Engineer: A helical phenylalanine lies among the residues of this site, with a loop aspartate sharing the same surface. The target is a molluscan nuclear receptor domain-containing protein, and the binder is a nanobody, numbered sequentially along its chain.

Target: MATDIVTAERPVNCKKSDAVCLVCGDRASGKHYGVLSCDGCRGFFKRSIRRNLDYVCKESGACVVDIARRNQCQACRFRKCLDMKMNKDGE

Starting nanobody: QVQLVESGGGLVQAGDSLRLSCAASGRAVVFVEEGWFRQAPGKERERVASINFLRGTTDYADSVKGRFTISRDNAKRTLYLQMNTLKPEDTAVYYCAATTLSKKTYWGQGTQVTVSS

Structure prediction before any mutation:
Amino acid sequence: MATDIVTAERPVNCKKSDAVCLVCGDRASGKHYGVLSCDGCRGFFKRSIRRNLDYVCKESGACVVDIARRNQCQACRFRKCLDMKMNKDGE
Amino acid sequence: QVQLVESGGGLVQAGDSLRLSCAASGRAVVFVEEGWFRQAPGKERERVASINFLRGTTDYADSVKGRFTISRDNAKRTLYLQMNTLKPEDTAVYYCAATTLSKKTYWGQGTQVTVSS
């Protein structure tokens, strides 16, 4: 979205530089599946729904999903995608 | 082993409210659709309300629209059904159901709701 500040830079609140993936906290590349997210979580969600994979958490379903740990539990990553309202009709 | 357990049923009078709960236990499997179904004596089981997380949609049977509200507490992994303005026609065993991405469906054992006139 265009901003109301300079032509040399996007506005003070440039969404790309301030945008954070709602799933893992990485830099977001835009809205994917309806949710501000990084390319990693975009690809993960796409693969998950295309493959119809049933993920099971080896712990209690409450694993931390952040940049460092998002690959440690696919179940919790996918659950967080759904909790943040990523949906297949939002692409 | 995934188990769904309903609670909150009971005997109430027409016009009353009840809130049903469905808690998931056992293996922490990800569900992509969760819902409430009911079966009255002599009738087939019918869908009451459901949430489809993949599509981001919520659906209600026409007979309960405006009176029932489905919701979910993600931290507690608990599905709720708020039933307001209950009618004798709402009398049934209520079941929760949850479906995984591979389309495997798990059912609770049900909770009885009886609405007297």

Analyst: The structures and outcomes here are all computed, not measured, and each is judged at the predicted interface. Every edit is made to the current lead, initially the starting nanobody.

Engineer: Binder R55 forms a salt bridge with target D89 but sits near the like-charged K88. What does R55Y do in CDR2?

Analyst: Predicted binding is about level, so the current lead stays. Tyrosine rests against target K88. Losing the attraction and the repulsion together may cancel out.

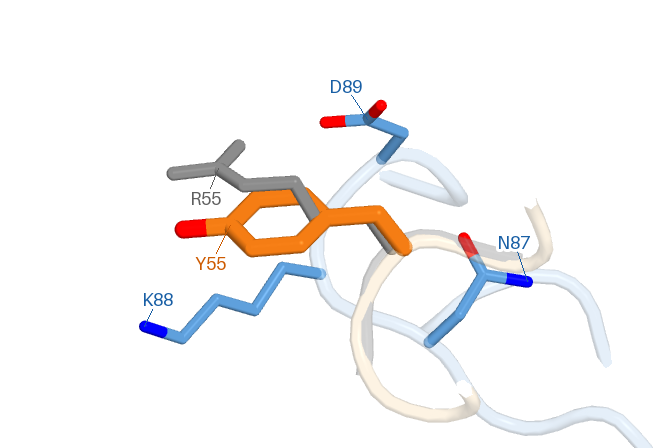
R55Y beside target N87, K88 and D89, with the old side chain gray, the new one orange and target residues blue. Only one of the repeated predictions is pictured each time, with dashes for its possible hydrogen bonds; a bond that most other predictions lack is treated as absent in the text.

Engineer: And V29E in CDR1, where valine leans on target V56?

Analyst: It is a comparable predicted binder and is not kept. Glutamate still touches V56, which may make its closeness to the target's negative D54 tolerable.

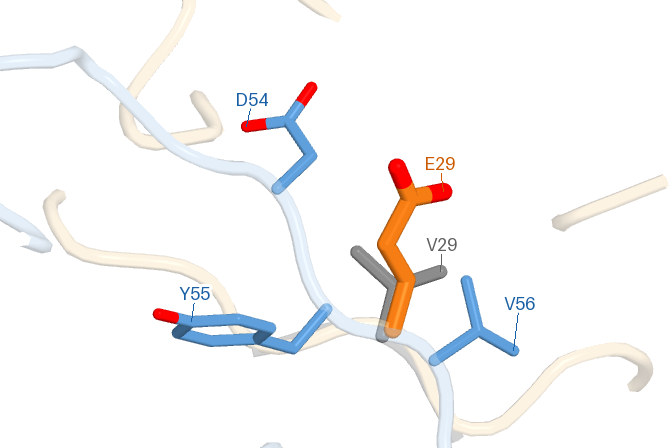
V29E with target D54, Y55 and V56.

Engineer: Binder L54, in CDR2, shares a backbone hydrogen bond with target K88. What about L54D?

Analyst: That is a poorer predicted binder. The bond survives, and aspartate adds packing and a salt bridge with K88. Placing a charge near the target's hydrophobic I49, F78 and L82 may cost more than those contacts return.

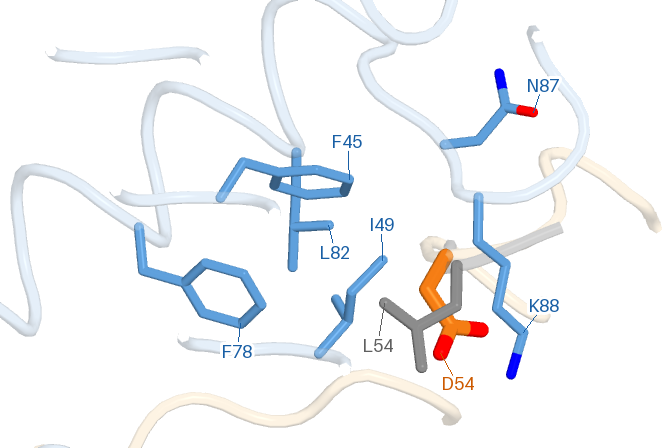
L54D among target F45, I49, F78, L82, N87 and K88.

Engineer: This trial pairs F31I with S102K. Binder F31 bonds through its backbone to target R79, while S102, in CDR3, bonds to target D54 through backbone and side chain.

Analyst: The pair makes a poorer predicted binder. Isoleucine only grazes target L82, lysine loses serine's side-chain bond, and neighbouring binder residues lose packing against target S48, F78 and R79. Either edit could be responsible.

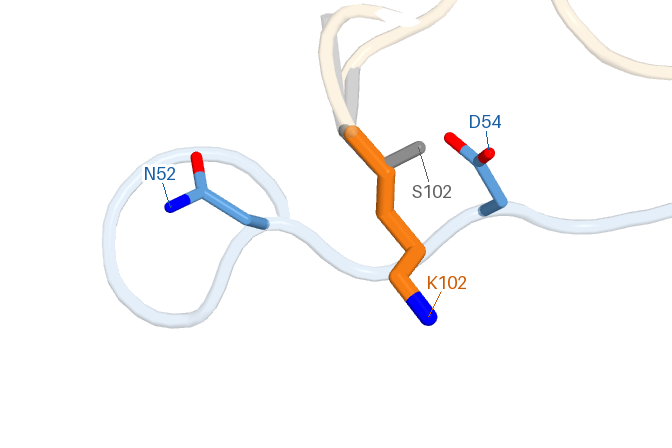
S102K near target N52 and D54.

Engineer: How does L54Y fare, at the backbone link to target K88?

Analyst: It is a far poorer predicted binder. Tyrosine keeps the link and touches target I49 and K88, but binder L101 loses contact with S48 and I49. The ring may be crowding CDR3 aside.

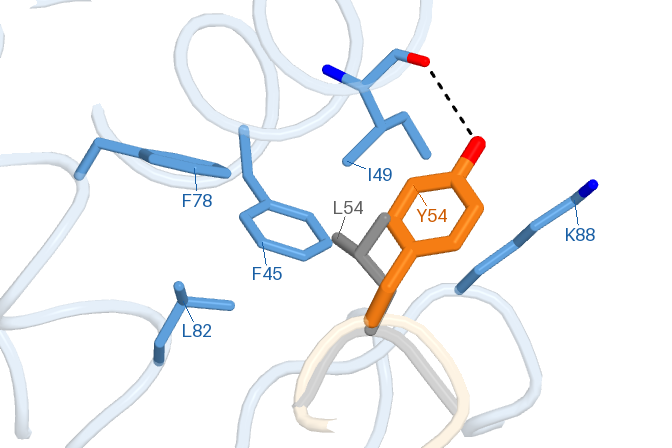
L54Y among target F45, I49, F78, L82 and K88.

Engineer: S102A removes the hydroxyl that bonds to target D54. What follows?

Analyst: Predicted binding hardly moves, and the current lead stands. Alanine keeps the backbone bond and lies against D54, so the hydroxyl appears dispensable. So does the backbone bond from binder V30 to target Y55, which also disappears.

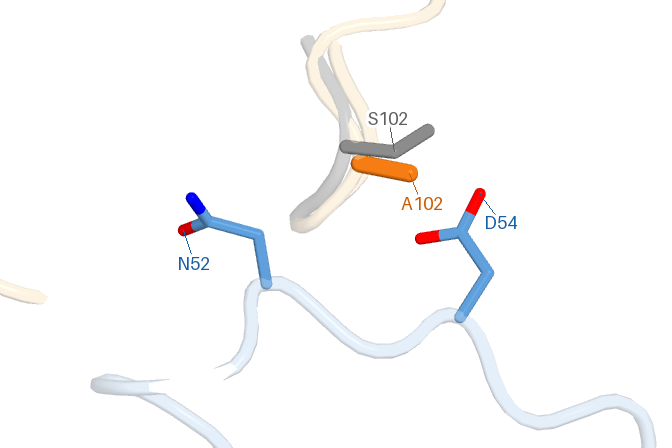
S102A near target N52 and D54.

Engineer: Binder V32, in CDR1, rests on the target's helical F78. What about V32L?

Analyst: A poorer predicted binder results. Leucine still meets F78, but binder L54 now touches target I49, while L101 loses S48 and I49. The extra bulk probably disturbs the neighbouring packing.

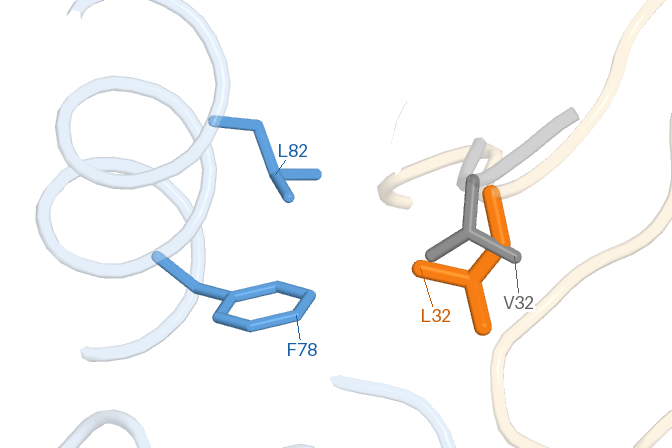
V32L with target F78 and L82.

Engineer: L54N puts a neutral amide on the residue bonded to target K88. How does it compare?

Analyst: It is a poorer predicted binder, despite keeping the bond and adding contact with K88. Charge alone therefore seems not to explain L54D; leucine's nonpolar character probably matters.

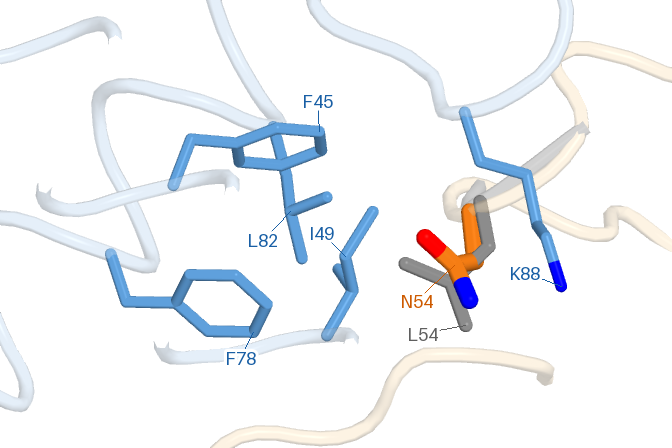
L54N among target F45, I49, F78, L82 and K88.

Engineer: And S102H, replacing the serine bonded to target D54?

Analyst: Histidine gives a poorer predicted binder. It retains the backbone bond, touches D54 and bonds to the backbone of target N52. Since alanine is tolerated, size is a plausible cause, though the contacts show no clear penalty.

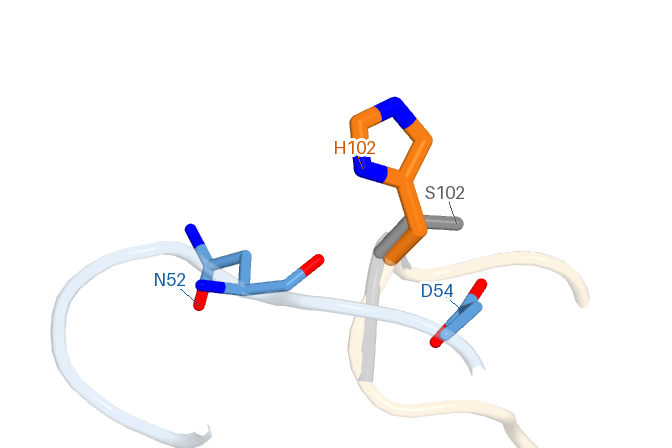
S102H near target N52 and D54.

Engineer: What of L54H with S102D, at the residues bonded to target K88 and D54 respectively?

Analyst: That design is a far poorer predicted binder. Its placement is too uncertain for contacts to be read. The new aspartate might repel target D54, and histidine might fit badly, but neither effect is isolated.

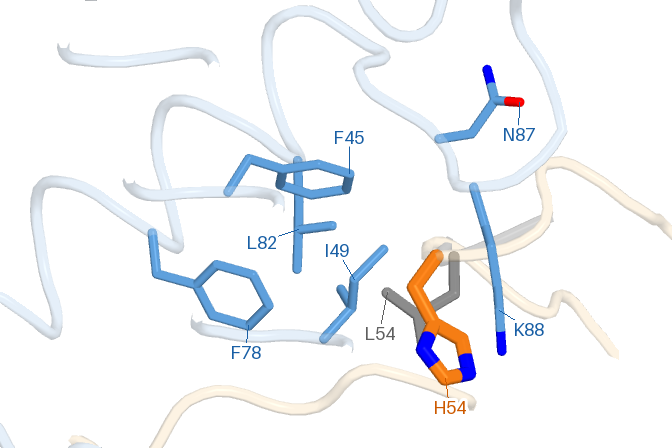
L54H with target F45, I49, F78, L82, N87 and K88.

Engineer: Now L101W with S102I. Binder L101 nestles among target S48, I49, N52, L53 and F78, and both old residues bond to D54.

Analyst: Together they give a far poorer predicted binder. Both backbone bonds to D54 persist, but tryptophan now contacts target I49 and R51, leaving F78, while isoleucine takes over N52 and L53. Binder V32 also loses F78. The pair may be too bulky for this spot.

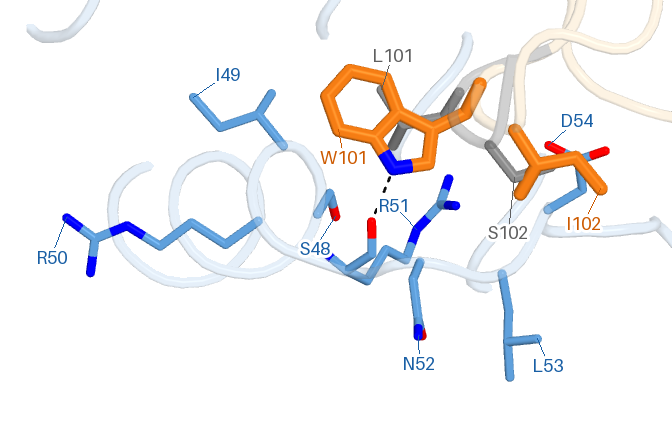
L101W and S102I along target residues S48 through D54.

Engineer: The current lead is still the starting nanobody. Its T100, in CDR3, touches and hydrogen-bonds to target D54. What does T100I do?

Analyst: It yields a better predicted binder and becomes the current lead. Isoleucine touches D54 without the hydrogen bond. Binder V29 loses target V56, and V30 loses its bond to Y55, so the contacts do not explain the gain.

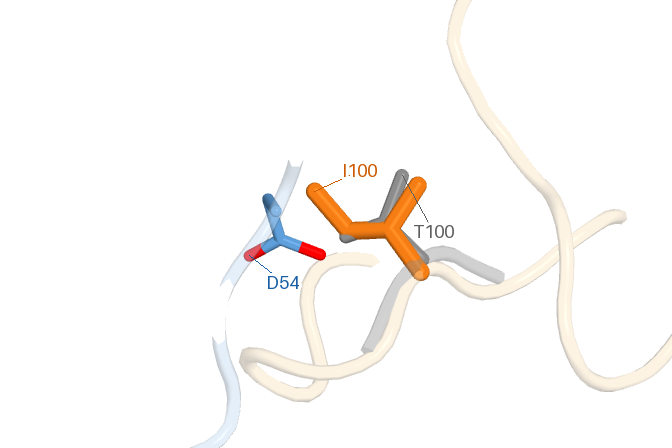
T100I beside target D54.

Engineer: With T100I carried forward, what about A28Y? That CDR1 alanine pairs backbone to backbone with target C57.

Analyst: It is an equivalent predicted binder, so alanine stays. Tyrosine preserves the pairing and lies against target C57 and G61, apparently adding little.

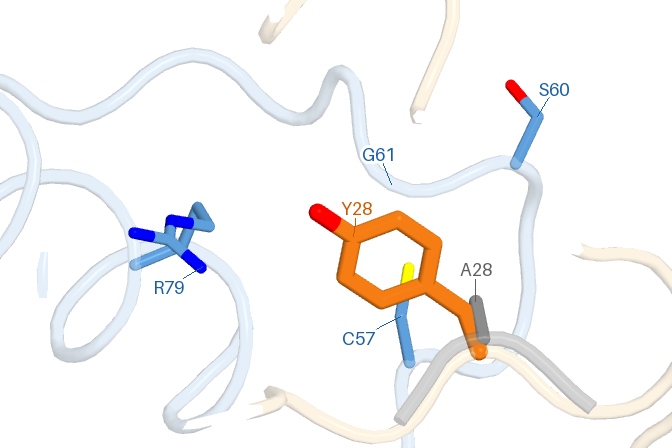
A28Y with target C57, S60, G61 and R79.

Engineer: And A28N, at the same link to target C57?

Analyst: Predicted binding is again about unchanged, as is the choice of current lead. Asparagine keeps the link and bonds to target R79, but binder F31 loses its own bond to R79, and F53 leaves target L82. Gains and losses may balance.

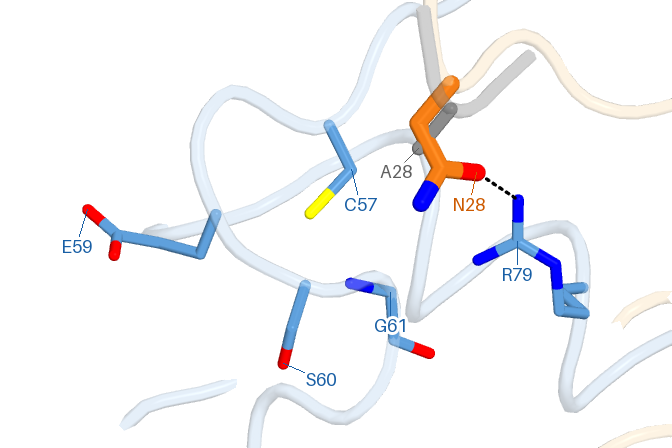
A28N with target C57, E59, S60, G61 and R79.

Engineer: What happens with A28V plus L101N? The alanine bonds to target C57, and the leucine sits among S48, I49, N52, L53 and F78.

Analyst: This is a better predicted binder, and both edits join the current lead. Valine keeps the backbone bond and touches target C57 and S60. Asparagine holds on to target N52, L53, D54 and F78, adding hydrogen bonds to the backbones of S48 and L53. A roughly leucine-sized amide may satisfy polar groups there, though neither edit can be credited alone.

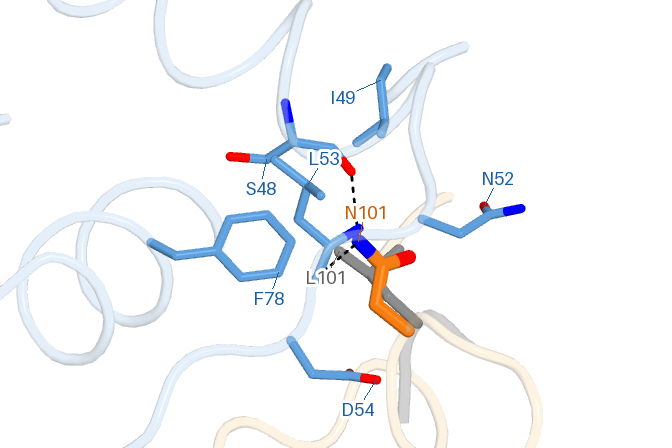
L101N among target S48, I49, N52, L53, D54 and F78.

Engineer: How about V30L with L54M? Binder V30 contacts target A75, F78 and R79, and L54 has its backbone bond to K88.

Analyst: The result is a far poorer predicted binder. The new leucine trades target A75 for L82, while methionine reaches I49 and F78 but loses the K88 bond. Binder V28, F31 and V32 lose contacts too. Two longer side chains may overcrowd F78, but their shares are unknown.

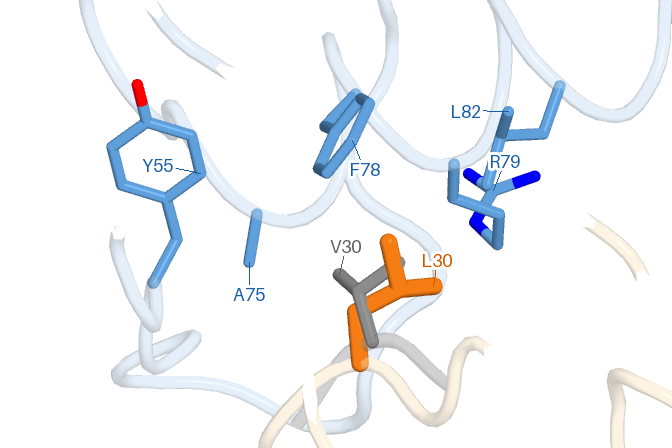
V30L among target Y55, A75, F78, R79 and L82.

Engineer: Which design comes out best overall?

Analyst: The one carrying A28V, T100I and L101N. It is a far better predicted binder than the start, with a confidently modelled interface.

Final nanobody: QVQLVESGGGLVQAGDSLRLSCAASGRVVVFVEEGWFRQAPGKERERVASINFLRGTTDYADSVKGRFTISRDNAKRTLYLQMNTLKPEDTAVYYCAATINSKKTYWGQGTQVTVSS

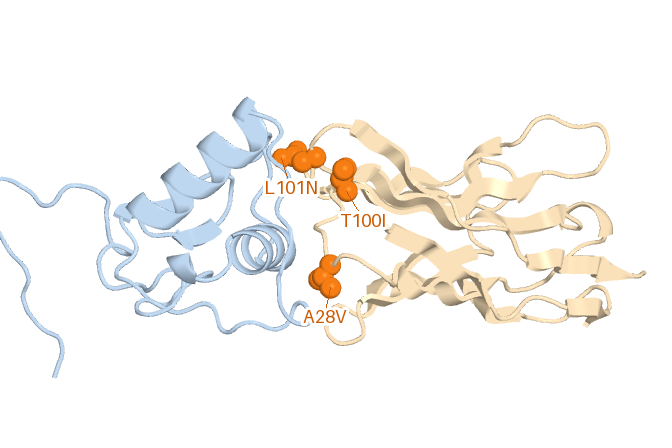
The final complex, with the target pale blue, the binder pale orange and the changed side chains as orange spheres.

Engineer: So what does this target want from a binder?

Analyst: The predictions favor compact hydrophobic side chains around target F78, supplied by binder V30 and V32. Backbone hydrogen bonds frame that patch, joining binder position 28 to target C57, position 54 to K88, and positions 101 and 102 to D54.

On the binder, they favor leucine at 54, isoleucine at 100, a small serine or alanine at 102, and valine at 28 together with asparagine at 101. Positions 28, 29 and 55 tolerate the substitutions tried. They disfavor polar or aromatic replacements at 54, extra bulk at 32 and 102 and, judging only from paired edits, larger residues at 30 and 101. An added salt bridge or hydrogen bond does not by itself make a better predicted binder.